Q: The target is serine acetyltransferase from Pseudomonadota, possibly just one domain of it: MAFMFLRETIQTYRERDPAARSSLEVLLCYPGVHAVLWHKLSHALWQSGFILLGRFSSHIARWLTGIEIHPAARLGRRLVIDHGMGVVIGETAEIGDDCYLYHQVTLGVARTMGGKRHPTIGNNVIIGAGAKVLGPITVGDNARIGSNAVVVDPVPADTTVVGIPARPVDRKVPSRKPRFDPYGMPCDDSLDPLLRDLEGLRAELTEVEARIGRLAAAQTERETARRETSESDQQMSPSK

The starting binder is this nanobody: EVQLVESGGGLVQAGGSLRLSCVASGIDVEDSLLAWYRQPPGNERDWVATIWQDWTLYADSVKGRFTVSRDNAKNTLYLQMNSLEPEDTATYYCWDLIDKIWGQGTLVTVSS

In silico complex, binder last:
Amino acid sequence: MAFMFLRETIQTYRERDPAARSSLEVLLCYPGVHAVLWHKLSHALWQSGFILLGRFSSHIARWLTGIEIHPAARLGRRLVIDHGMGVVIGETAEIGDDCYLYHQVTLGVARTMGGKRHPTIGNNVIIGAGAKVLGPITVGDNARIGSNAVVVDPVPADTTVVGIPARPVDRKVPSRKPRFDPYGMPCDDSLDPLLRDLEGLRAELTEVEARIGRLAAAQTERETARRETSESDQQMSPSK
Amino acid sequence: EVQLVESGGGLVQAGGSLRLSCVASGIDVEDSLLAWYRQPPGNERDWVATIWQDWTLYADSVKGRFTVSRDNAKNTLYLQMNSLEPEDTATYYCWDLIDKIWGQGTLVTVSS
């Protein structure tokens, strides 16, 4: 059991991280591996009623890895935590199989409350660097969460969300925004590390394009000069 | 009933400073996910800053100049705006991301 879990974990990192060169490198140098393996111990202590020992065990793991996983959290198989610094996984969080979390991801609460108050993450979910998934919400299978997104609403299966607050990328985009954003990227085919890097770059490019658009709009507004009023549209809110 | 009321806007010269306030009722700002947005004249709303517990994040256009904070005793969210530029002219809104409530906004005008 323990050897099979260890082997499966190491193999997953080798397959999904193009920087991984050997199983020994993964075992010795990957804090995500250390945190996940150590959590098996902390969780077993917690489930056996040794609550204080479970919490102390997870505290040691946090100190060693920079990754905070509450001993009560339920983690699926083949979880990858890439780089890991600043990842926080709260007490009532649940994560399915085959998920990939970048650094500084938080599975936290939206409000202080008792009971289930952390997210439930489905299978094969990718969560971009710095994303905050908050509250007792469900993130459906194969979902993709963009870097620095703030997710406070449920995410349907096979859906990519970005931004603050996080929203699906493909449904509300006006046709007059001809961007090369990879909004409709195939969720099932986009599990490799290269696509994860592209999602990070896409988020960064989207932010740059938005900034350029604001500057261009401001310049156009000044050049149009006169009290150019919106036509029949009352353009006070041309976008939502 | 959740309600957000912004104040502190006004006319200021370039290089000046203002502090905006957002007084909340019906929620505790300490236990909330809150943000500042702004809507420049004739444009759509742009995100400015977000605060959640000890975490803050700023739009690149305002980093180093704007600071978001809160006073839990007064149940108030603040936006300290320094080194203001004419492009910062906008109506500033307080937004509760969880309850999906906007305030009515406060106008900031930065003259050159």
């Amino acid at each position: 059991m323990a050897f099979m879990f260890l082997r499966e974990t190491i193999q997953t990192y080798r397959e999904r991280d193009p920087a991984a060169r050997s199983s020994l490198e993964v075992l010795l140098c990957y804090p995500g591996v250390h945190a996940v393996l150590w959590h098996k111990l902390s969780h077993a202590l917690w489930q056996s009623g040794f609550i204080l020992l479970g919490r102390f065990s997870s505290h040691i793991a946090r100190w060693l890895t920079g990754i905070e996983i509450h001993p009560a959290a339920r983690l699926g198989r083949r979880l990858v935590i890439d780089h890991g610094m600043g990842v926080v996984i709260g007490e009532t969080a649940e994560i399915g199989d085959d998920c990939y979390l970048y650094h500084q991801v938080t599975l936290g609460v939206a409000r202080t409350m008792g009971g289930k108050r952390h997210p439930t993450i489905g299978n094969n979910v990718i969560i971009g660097a710095g994303a905050k998934v908050l509250g007792p919400i469900t993130v459906g299978d194969n979902a993709r969460i963009g870097s620095n997104a703030v997710v406070v609403d449920p995410v349907p299966a096979d859906t990519t969300v970005v931004g603050i607050p996080a929203r699906p990328v493909d449904r509300k985009v006006p046709s007059r925004k001809p961007r090369f954003d990879p909004y409709g990227m195939p969720c099932d085919d986009s599990l490799d590390p290269l696509l994860r890097d592209l999602e990070g770059l896409r988020a960064e490019l989207t932010e740059v394009e938005a900034r350029i658009g604001r500057l261009a709009a401001a310049q156009t507004e000044r050049e149009t000069a006169r009290r150019e009023t919106s036509e029949s549209d009352q353009q006070m809110s041309p976008s939502k | 009933e959740v309600q957000l009321v912004e104040s502190g806007g006004g006319l200021v010269q370039a290089g000046g400073s203002l502090r905006l306030s957002c007084v909340a009722s019906g929620i505790d700002v300490e236990d909330s996910l809150l943000a500042w947005y702004r809507q420049p004249p004739g444009n759509e709303r742009d995100w400015v800053a977000t605060i959640w517990q000890d975490w803050t994040l700023y739009a690149d256009s305002v980093k180093g100049r704007f600071t978001v904070s809160r006073d839990n005793a007064k149940n108030t969210l603040y936006l300290q705006m320094n080194s203001l530029e004419p492009e910062d002219t906008a109506t500033y809104y307080c937004w509760d991301l969880i309850d999906k409530i906007w305030g009515q906004g406060t106008l900031v005008t930065v003259s050159s």

How does it sit on the target?

A: The structures and outcomes here are all computed predictions, with no assay behind them. Numbering is sequential along each chain, not an antibody scheme.

In the binder's CDR1, Asp31 rests against target Arg111 and hydrogen-bonds to Thr112, while Leu33 meets target Val150. In CDR2, Trp52 lies on target Thr106 and Leu134 and hydrogen-bonds to the Val109 backbone. Binder Trp55 covers target Lys132 and Val150, and binder Leu57 meets target Asn148.

In CDR3, Leu97 touches target Pro165, and Ile98 touches target Ala110 and Arg111. Binder Asp99 and Lys100 form salt bridges with target Arg111 and Asp153, respectively. From the framework, Tyr37 hydrogen-bonds to the backbone of target Ile164, and Trp47 leans on that same residue.

Q: In what direction, if any, would mutating binder leucine 33 to glycine move binding?

A: Sharply downward, by prediction. Glycine has no side chain to replace leucine's contact with target Val150, and it may also loosen the backbone. The variant cannot be placed reliably, so its contacts are unknown.

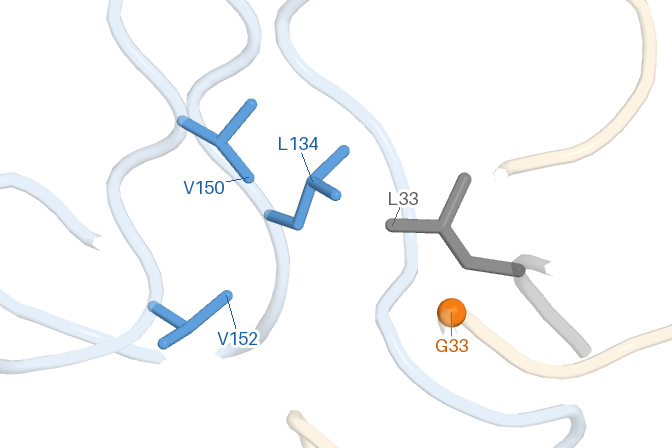
Leucine 33 to glycine, with the old side chain in gray, the new residue in orange, and target Leu134, Val150 and Val152 in blue. Dashes in these pictures mark polar contacts in a single prediction; the text counts only contacts that most of the models share.

Q: Can I order tryptophan 95 to tyrosine without worrying about losing binding?

A: Going by the prediction, yes: binding should improve. Neither residue holds a steady target contact from this CDR3 position at this step, so the contacts don't explain the gain. Tyr95 is carried forward in the best design so far.

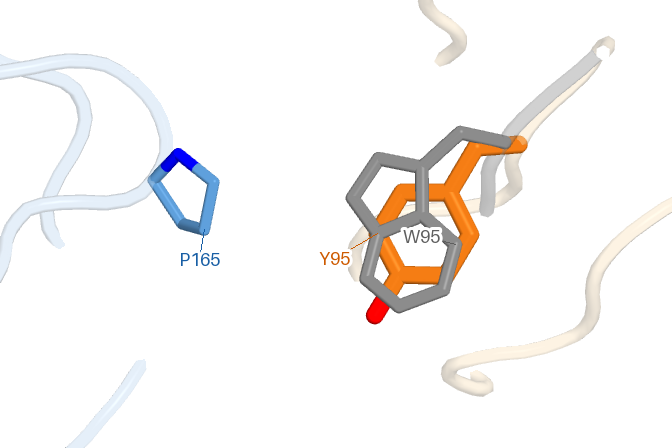
Tryptophan 95 to tyrosine, shown with target Pro165.

Q: Does tryptophan 55 to tyrosine improve recognition of the target?

A: No, predicted recognition worsens greatly. Tryptophan covers target Lys132 and Val150, whereas tyrosine finds no lasting contact. The binder shifts, its Leu33 leaving target Val150 and its Leu57 leaving target Asn148. An aromatic ring alone is apparently not enough here.

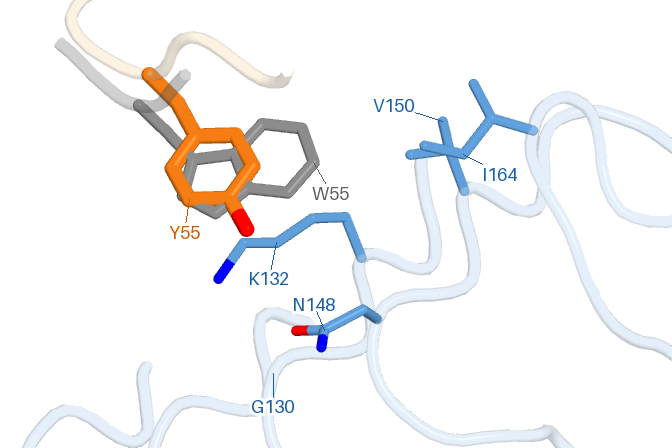
Tryptophan 55 to tyrosine, with target residues including Lys132, Asn148 and Val150.

Q: Predict the consequence of tryptophan 55 to threonine for target engagement.

A: Weaker engagement is expected, though the drop is smaller than with tyrosine. Threonine only grazes target Lys132 and misses Val150, the pose moves, and binder Leu57 again loses target Asn148. Both replacements suggest that it takes tryptophan's broad double ring to span the lysine's hydrocarbon stem and the valine.

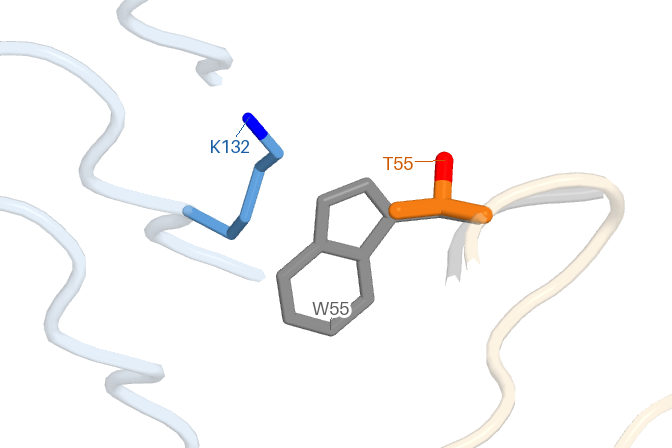
Tryptophan 55 to threonine beside target Lys132, with the old binder laid onto the new pose.

Q: Is tryptophan 52 to aspartate an upgrade over the best design so far?

A: No, it's a predicted downgrade. In that design, binder Trp52 lies against target Thr106, Lys132 and Leu134, and aspartate holds none of them. The pose changes, and binder Leu33 and Leu57 lose their packing too. A short, charged group seems a poor substitute for a large nonpolar face, even with a lysine nearby.

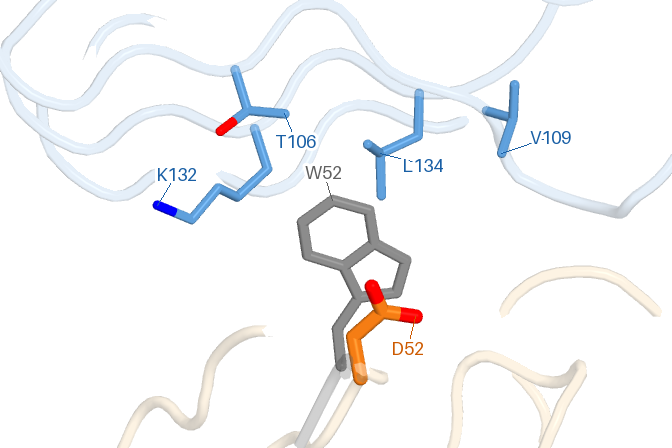
Tryptophan 52 to aspartate, with target Thr106, Val109, Lys132 and Leu134.

Q: Is tryptophan 52 to valine favourable or unfavourable for binding?

A: Strongly unfavourable, as modelled. Valine keeps target Lys132 but gives up Thr106 and Leu134. Binder Leu57 picks up target Ile164, while binder Leu33 loses target Val150. Since valine fares even worse than aspartate, tryptophan's size and shape probably matter more than hydrophobicity alone.

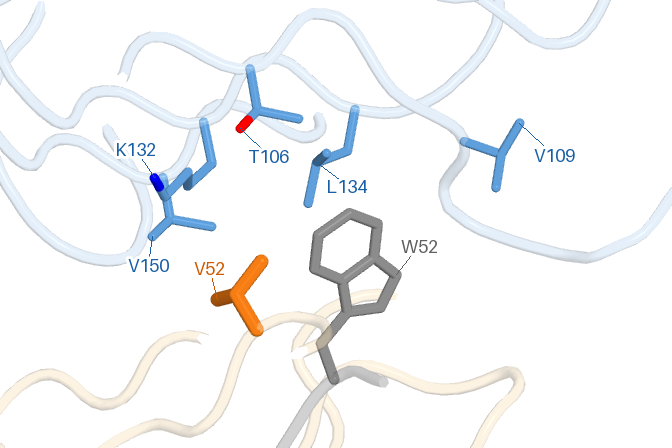
Tryptophan 52 to valine, with target residues including Thr106, Lys132 and Leu134.

Q: Which way, if any, would leucine 57 to phenylalanine move binding?

A: Far downward, in the prediction. Leucine fits against target Asn148, but with phenylalanine no trustworthy pose emerges. The rigid ring may be too bulky for this spot, though there are no contacts to confirm that.

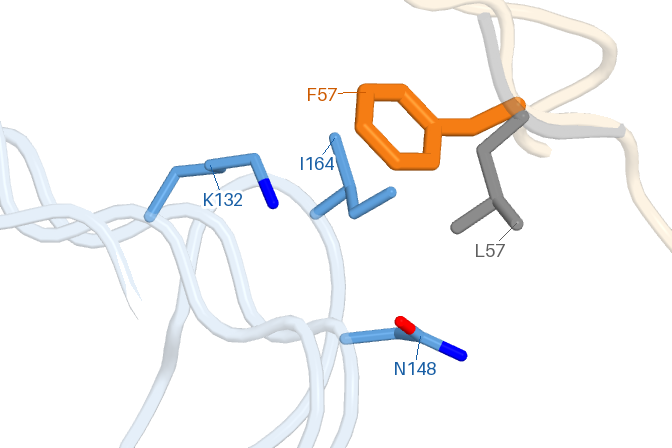
Leucine 57 to phenylalanine, laid onto the earlier design's pose, with target Lys132, Asn148 and Ile164.

Q: Can I order tryptophan 52 to tyrosine together with tryptophan 55 to tyrosine without losing binding?

A: No, binding is expected to drop. Binder Tyr52 still meets target Leu134 and hydrogen-bonds to the Val109 backbone, but lets go of Thr106 and Lys132. Binder Tyr55 has no stable partner, and the packing by binder Leu33 and Leu57 disappears. The drop is milder than with Tyr55 alone, which the contacts don't explain.

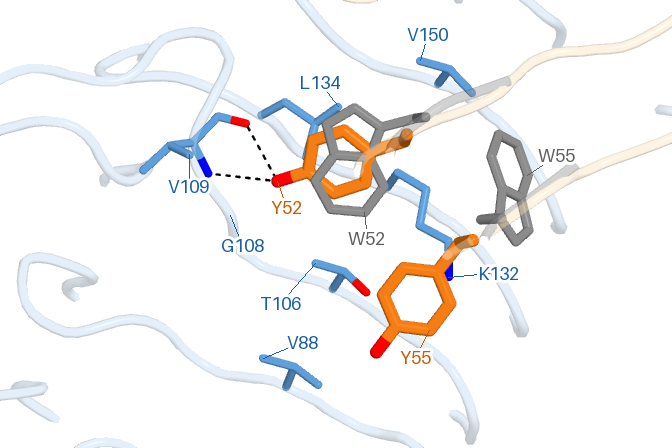
Tryptophans 52 and 55 to tyrosine, with target residues including Val109, Lys132, Leu134 and Val150.

Q: Does lysine 100 to serine confer improved recognition?

A: No, computed recognition is much worse. Serine is short and uncharged, so the salt bridge to target Asp153 goes with nothing in its place. Binder Asp31 also loses a hydrogen bond to target Thr112. The charge pair plausibly anchors CDR3 and helps steady the neighbouring loop.

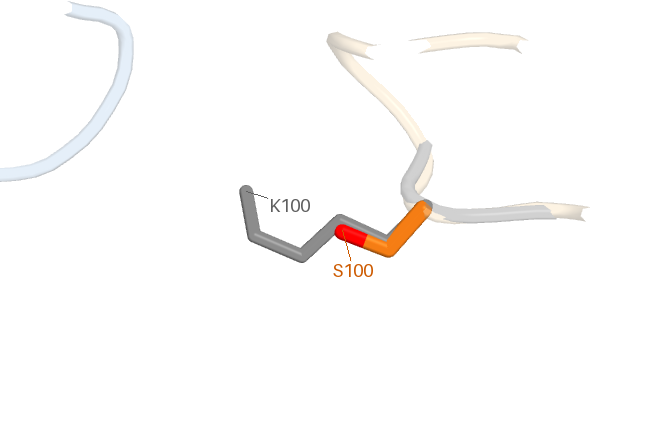
Lysine 100 to serine, with the old binder laid onto the new pose and no target residue near enough to draw.

Q: What would leucine 33 to arginine plus leucine 57 to isoleucine do to engagement?

A: Much weaker engagement is predicted. The leucines meet target Val150 and Asn148, respectively, while the variant has no dependable placement. A long, charged arginine may suit the nonpolar patch around Val150 badly, but this step cannot separate the two mutations.

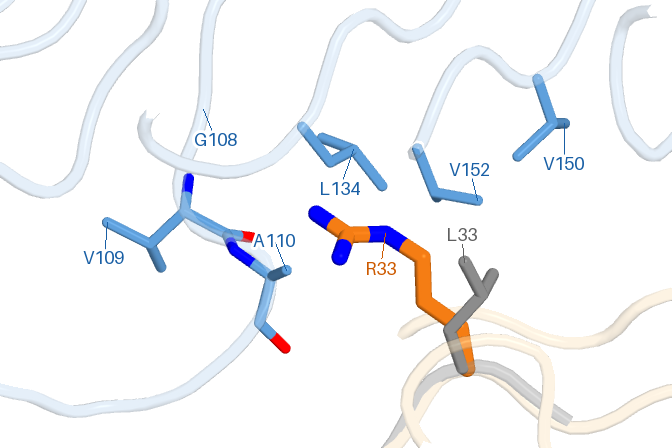
Leucine 33 to arginine, laid onto the earlier design's pose, with target residues including Leu134, Val150 and Val152.

Q: Is leucine 33 to valine an upgrade over the best design so far?

A: Yes, it's a predicted upgrade, and Val33 is kept alongside Tyr95. Leucine presses on target Val150, whereas valine just brushes Leu134 and Val150. Lighter contact doesn't itself explain a gain. Perhaps a compact nonpolar side chain lets the surrounding residues settle while giving support that glycine cannot.

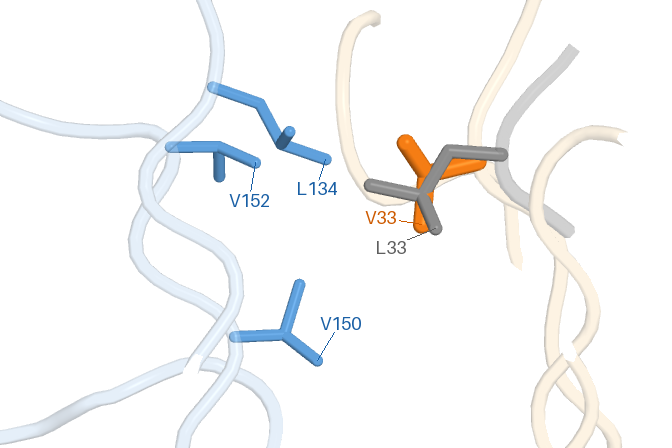
Leucine 33 to valine, with target Leu134, Val150 and Val152.

Q: State whether isoleucine 27 to threonine with isoleucine 98 to leucine is favourable or unfavourable.

A: Favourable for predicted binding, and both join the best design so far. In CDR1, position 27 skims target Arg111 before and after. In CDR3, Leu98 lies on target Ala110, Arg111 and Val152, as isoleucine does. The pose shifts, however, and binder Trp47 gains target Tyr183. That added aromatic contact may help, but neither mutation can be credited alone.

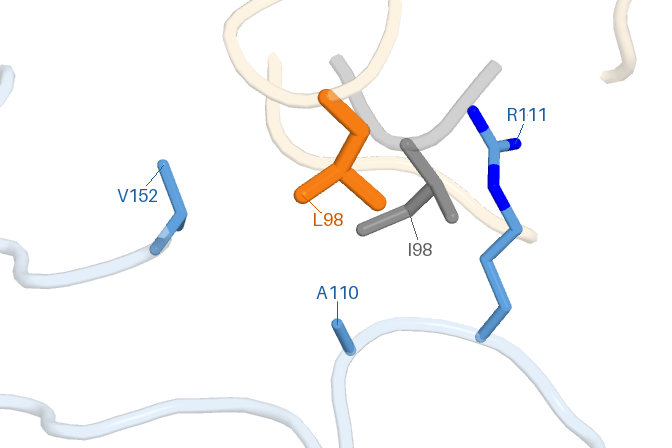
Isoleucine 98 to leucine, with target Ala110, Arg111 and Val152.

Q: In what direction, if any, would alanine 59 to tyrosine move binding?

A: Predicted binding stays about where it is. Alanine has no steady contact from this end of CDR2, and tyrosine only just reaches target Pro182, while binder Trp47 loses target Tyr183. The extra bulk seems to buy little, and Ala59 stays.

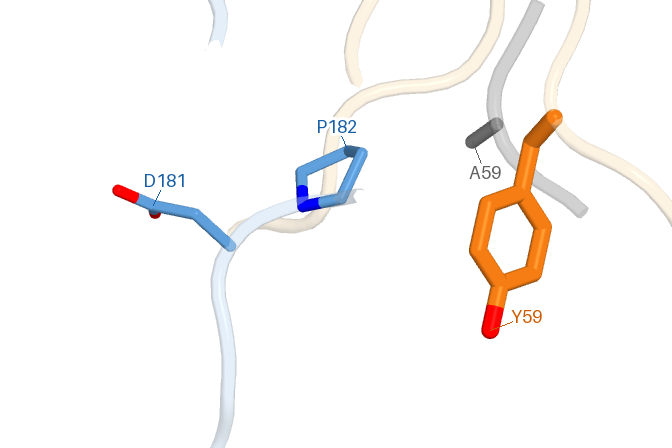
Alanine 59 to tyrosine, with target Asp181 and Pro182.

Q: Can I order aspartate 99 to glutamate without worrying about binding?

A: Yes, binding is predicted to hold roughly steady. Either acid forms the salt bridge with target Arg111, which suggests that charge matters more than length here. The pose moves and binder Trp47 slips off target Tyr183. With no gain, the binder keeps Asp99.

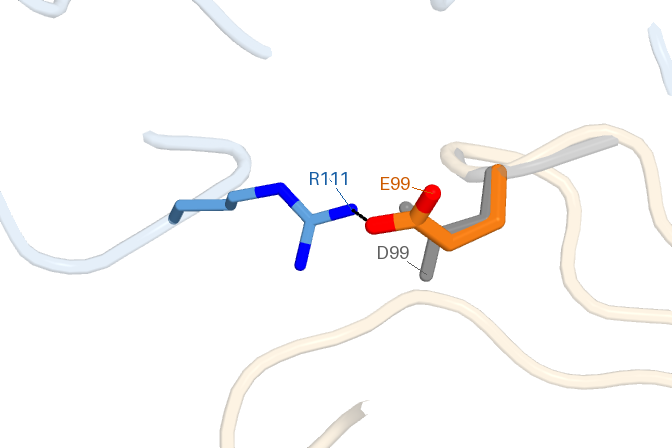
Aspartate 99 to glutamate beside target Arg111, with the old binder laid onto the new pose.

Q: Do valine 33 to isoleucine and tyrosine 95 to tryptophan together improve recognition?

A: No, modelled recognition worsens. Valine lightly touches target Leu134, Val150 and Val152, while isoleucine settles on Leu134 alone. Binder Tyr95 by now rests against target Pro165, which tryptophan hardly reaches, and binder Trp47 loses target Tyr183. The result fits the earlier preference for the smaller residue at each position, though either mutation could be responsible.

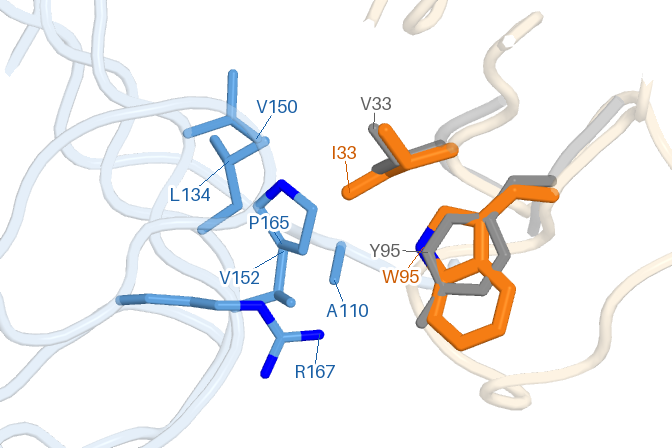
Valine 33 to isoleucine and tyrosine 95 to tryptophan, with target residues including Leu134, Val150, Val152 and Pro165.

Q: Predict the consequence of leucine 57 to tyrosine for engagement.

A: Far weaker engagement is expected. Leucine sits against target Asn148 and Tyr183, while tyrosine lands on Val150 and Ile164 in an altered pose. Binder Tyr37 loses its hydrogen bond to target Ile164, Trp47 loses target Tyr183, and Trp55 loses target Val150. Together with the phenylalanine result, this suggests that a ring here disrupts the wider fit.

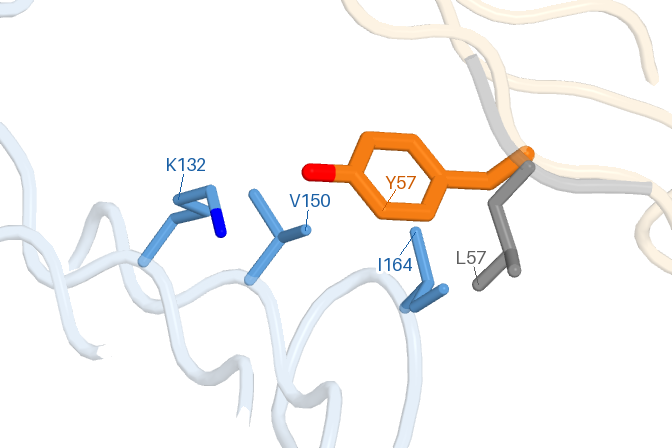
Leucine 57 to tyrosine, with the old binder laid onto the new pose beside target Lys132, Val150 and Ile164.

Q: Is alanine 59 to serine with tyrosine 95 to aspartate an upgrade?

A: No, it's a computed downgrade. Binder position 59 has no steady contact either way, and aspartate gives up tyrosine's contact with target Pro165. As the pose shifts, binder Trp47 leaves target Tyr183 and binder Leu97 leaves target Val150. Aromatic rings pair well with proline, so losing one is a plausible cause, but the serine's effect isn't isolated.

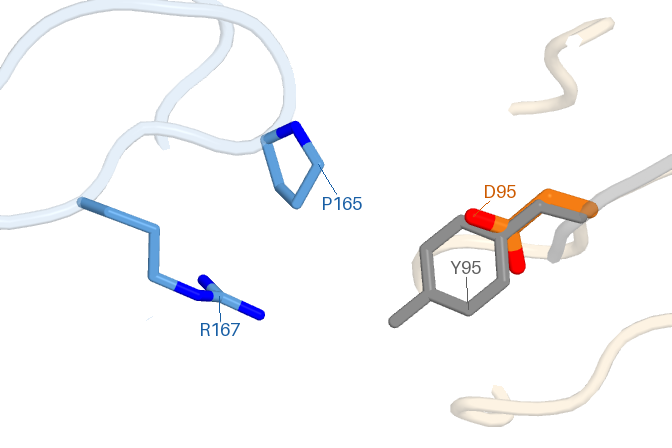
Tyrosine 95 to aspartate, with target Pro165 and Arg167.

Q: Which design comes out best overall?

A: The one combining isoleucine 27 to threonine, leucine 33 to valine, tryptophan 95 to tyrosine and isoleucine 98 to leucine. Its predicted binding is far better than the starting design's, and its interface is modelled with confidence.

Its sequence is: EVQLVESGGGLVQAGGSLRLSCVASGTDVEDSVLAWYRQPPGNERDWVATIWQDWTLYADSVKGRFTVSRDNAKNTLYLQMNSLEPEDTATYYCYDLLDKIWGQGTLVTVSS

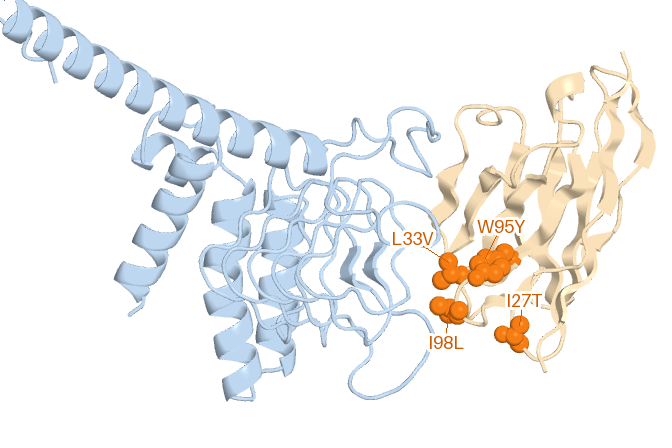
The whole final complex, with the target in pale blue, the binder in pale orange, and side chains that differ from the start as orange spheres.

Q: What does this target want from a binder?

A: The predictions favour two broad tryptophans in CDR2: Trp52 over target Thr106, Lys132 and Leu134, and Trp55 over target Lys132 and Val150. Nearby they favour smaller aliphatic side chains, with valine at binder position 33 and leucine at 57, the latter against target Asn148 and Tyr183.

In CDR3, they favour Tyr95 against target Pro165, either acid at 99 for target Arg111, and Lys100 for target Asp153. Binder Thr27 and Leu98 are supported only as a pair. Binder Asp31, Tyr37, Trp47 and Leu97 also contribute contacts, though no step tests alternatives to them.

The predictions argue against shrinking either CDR2 tryptophan, putting a ring at 57, stripping 33 down to glycine or giving up the salt bridge at 100. Arginine at 33 and aspartate at 95 also look risky, although each appears only alongside another mutation.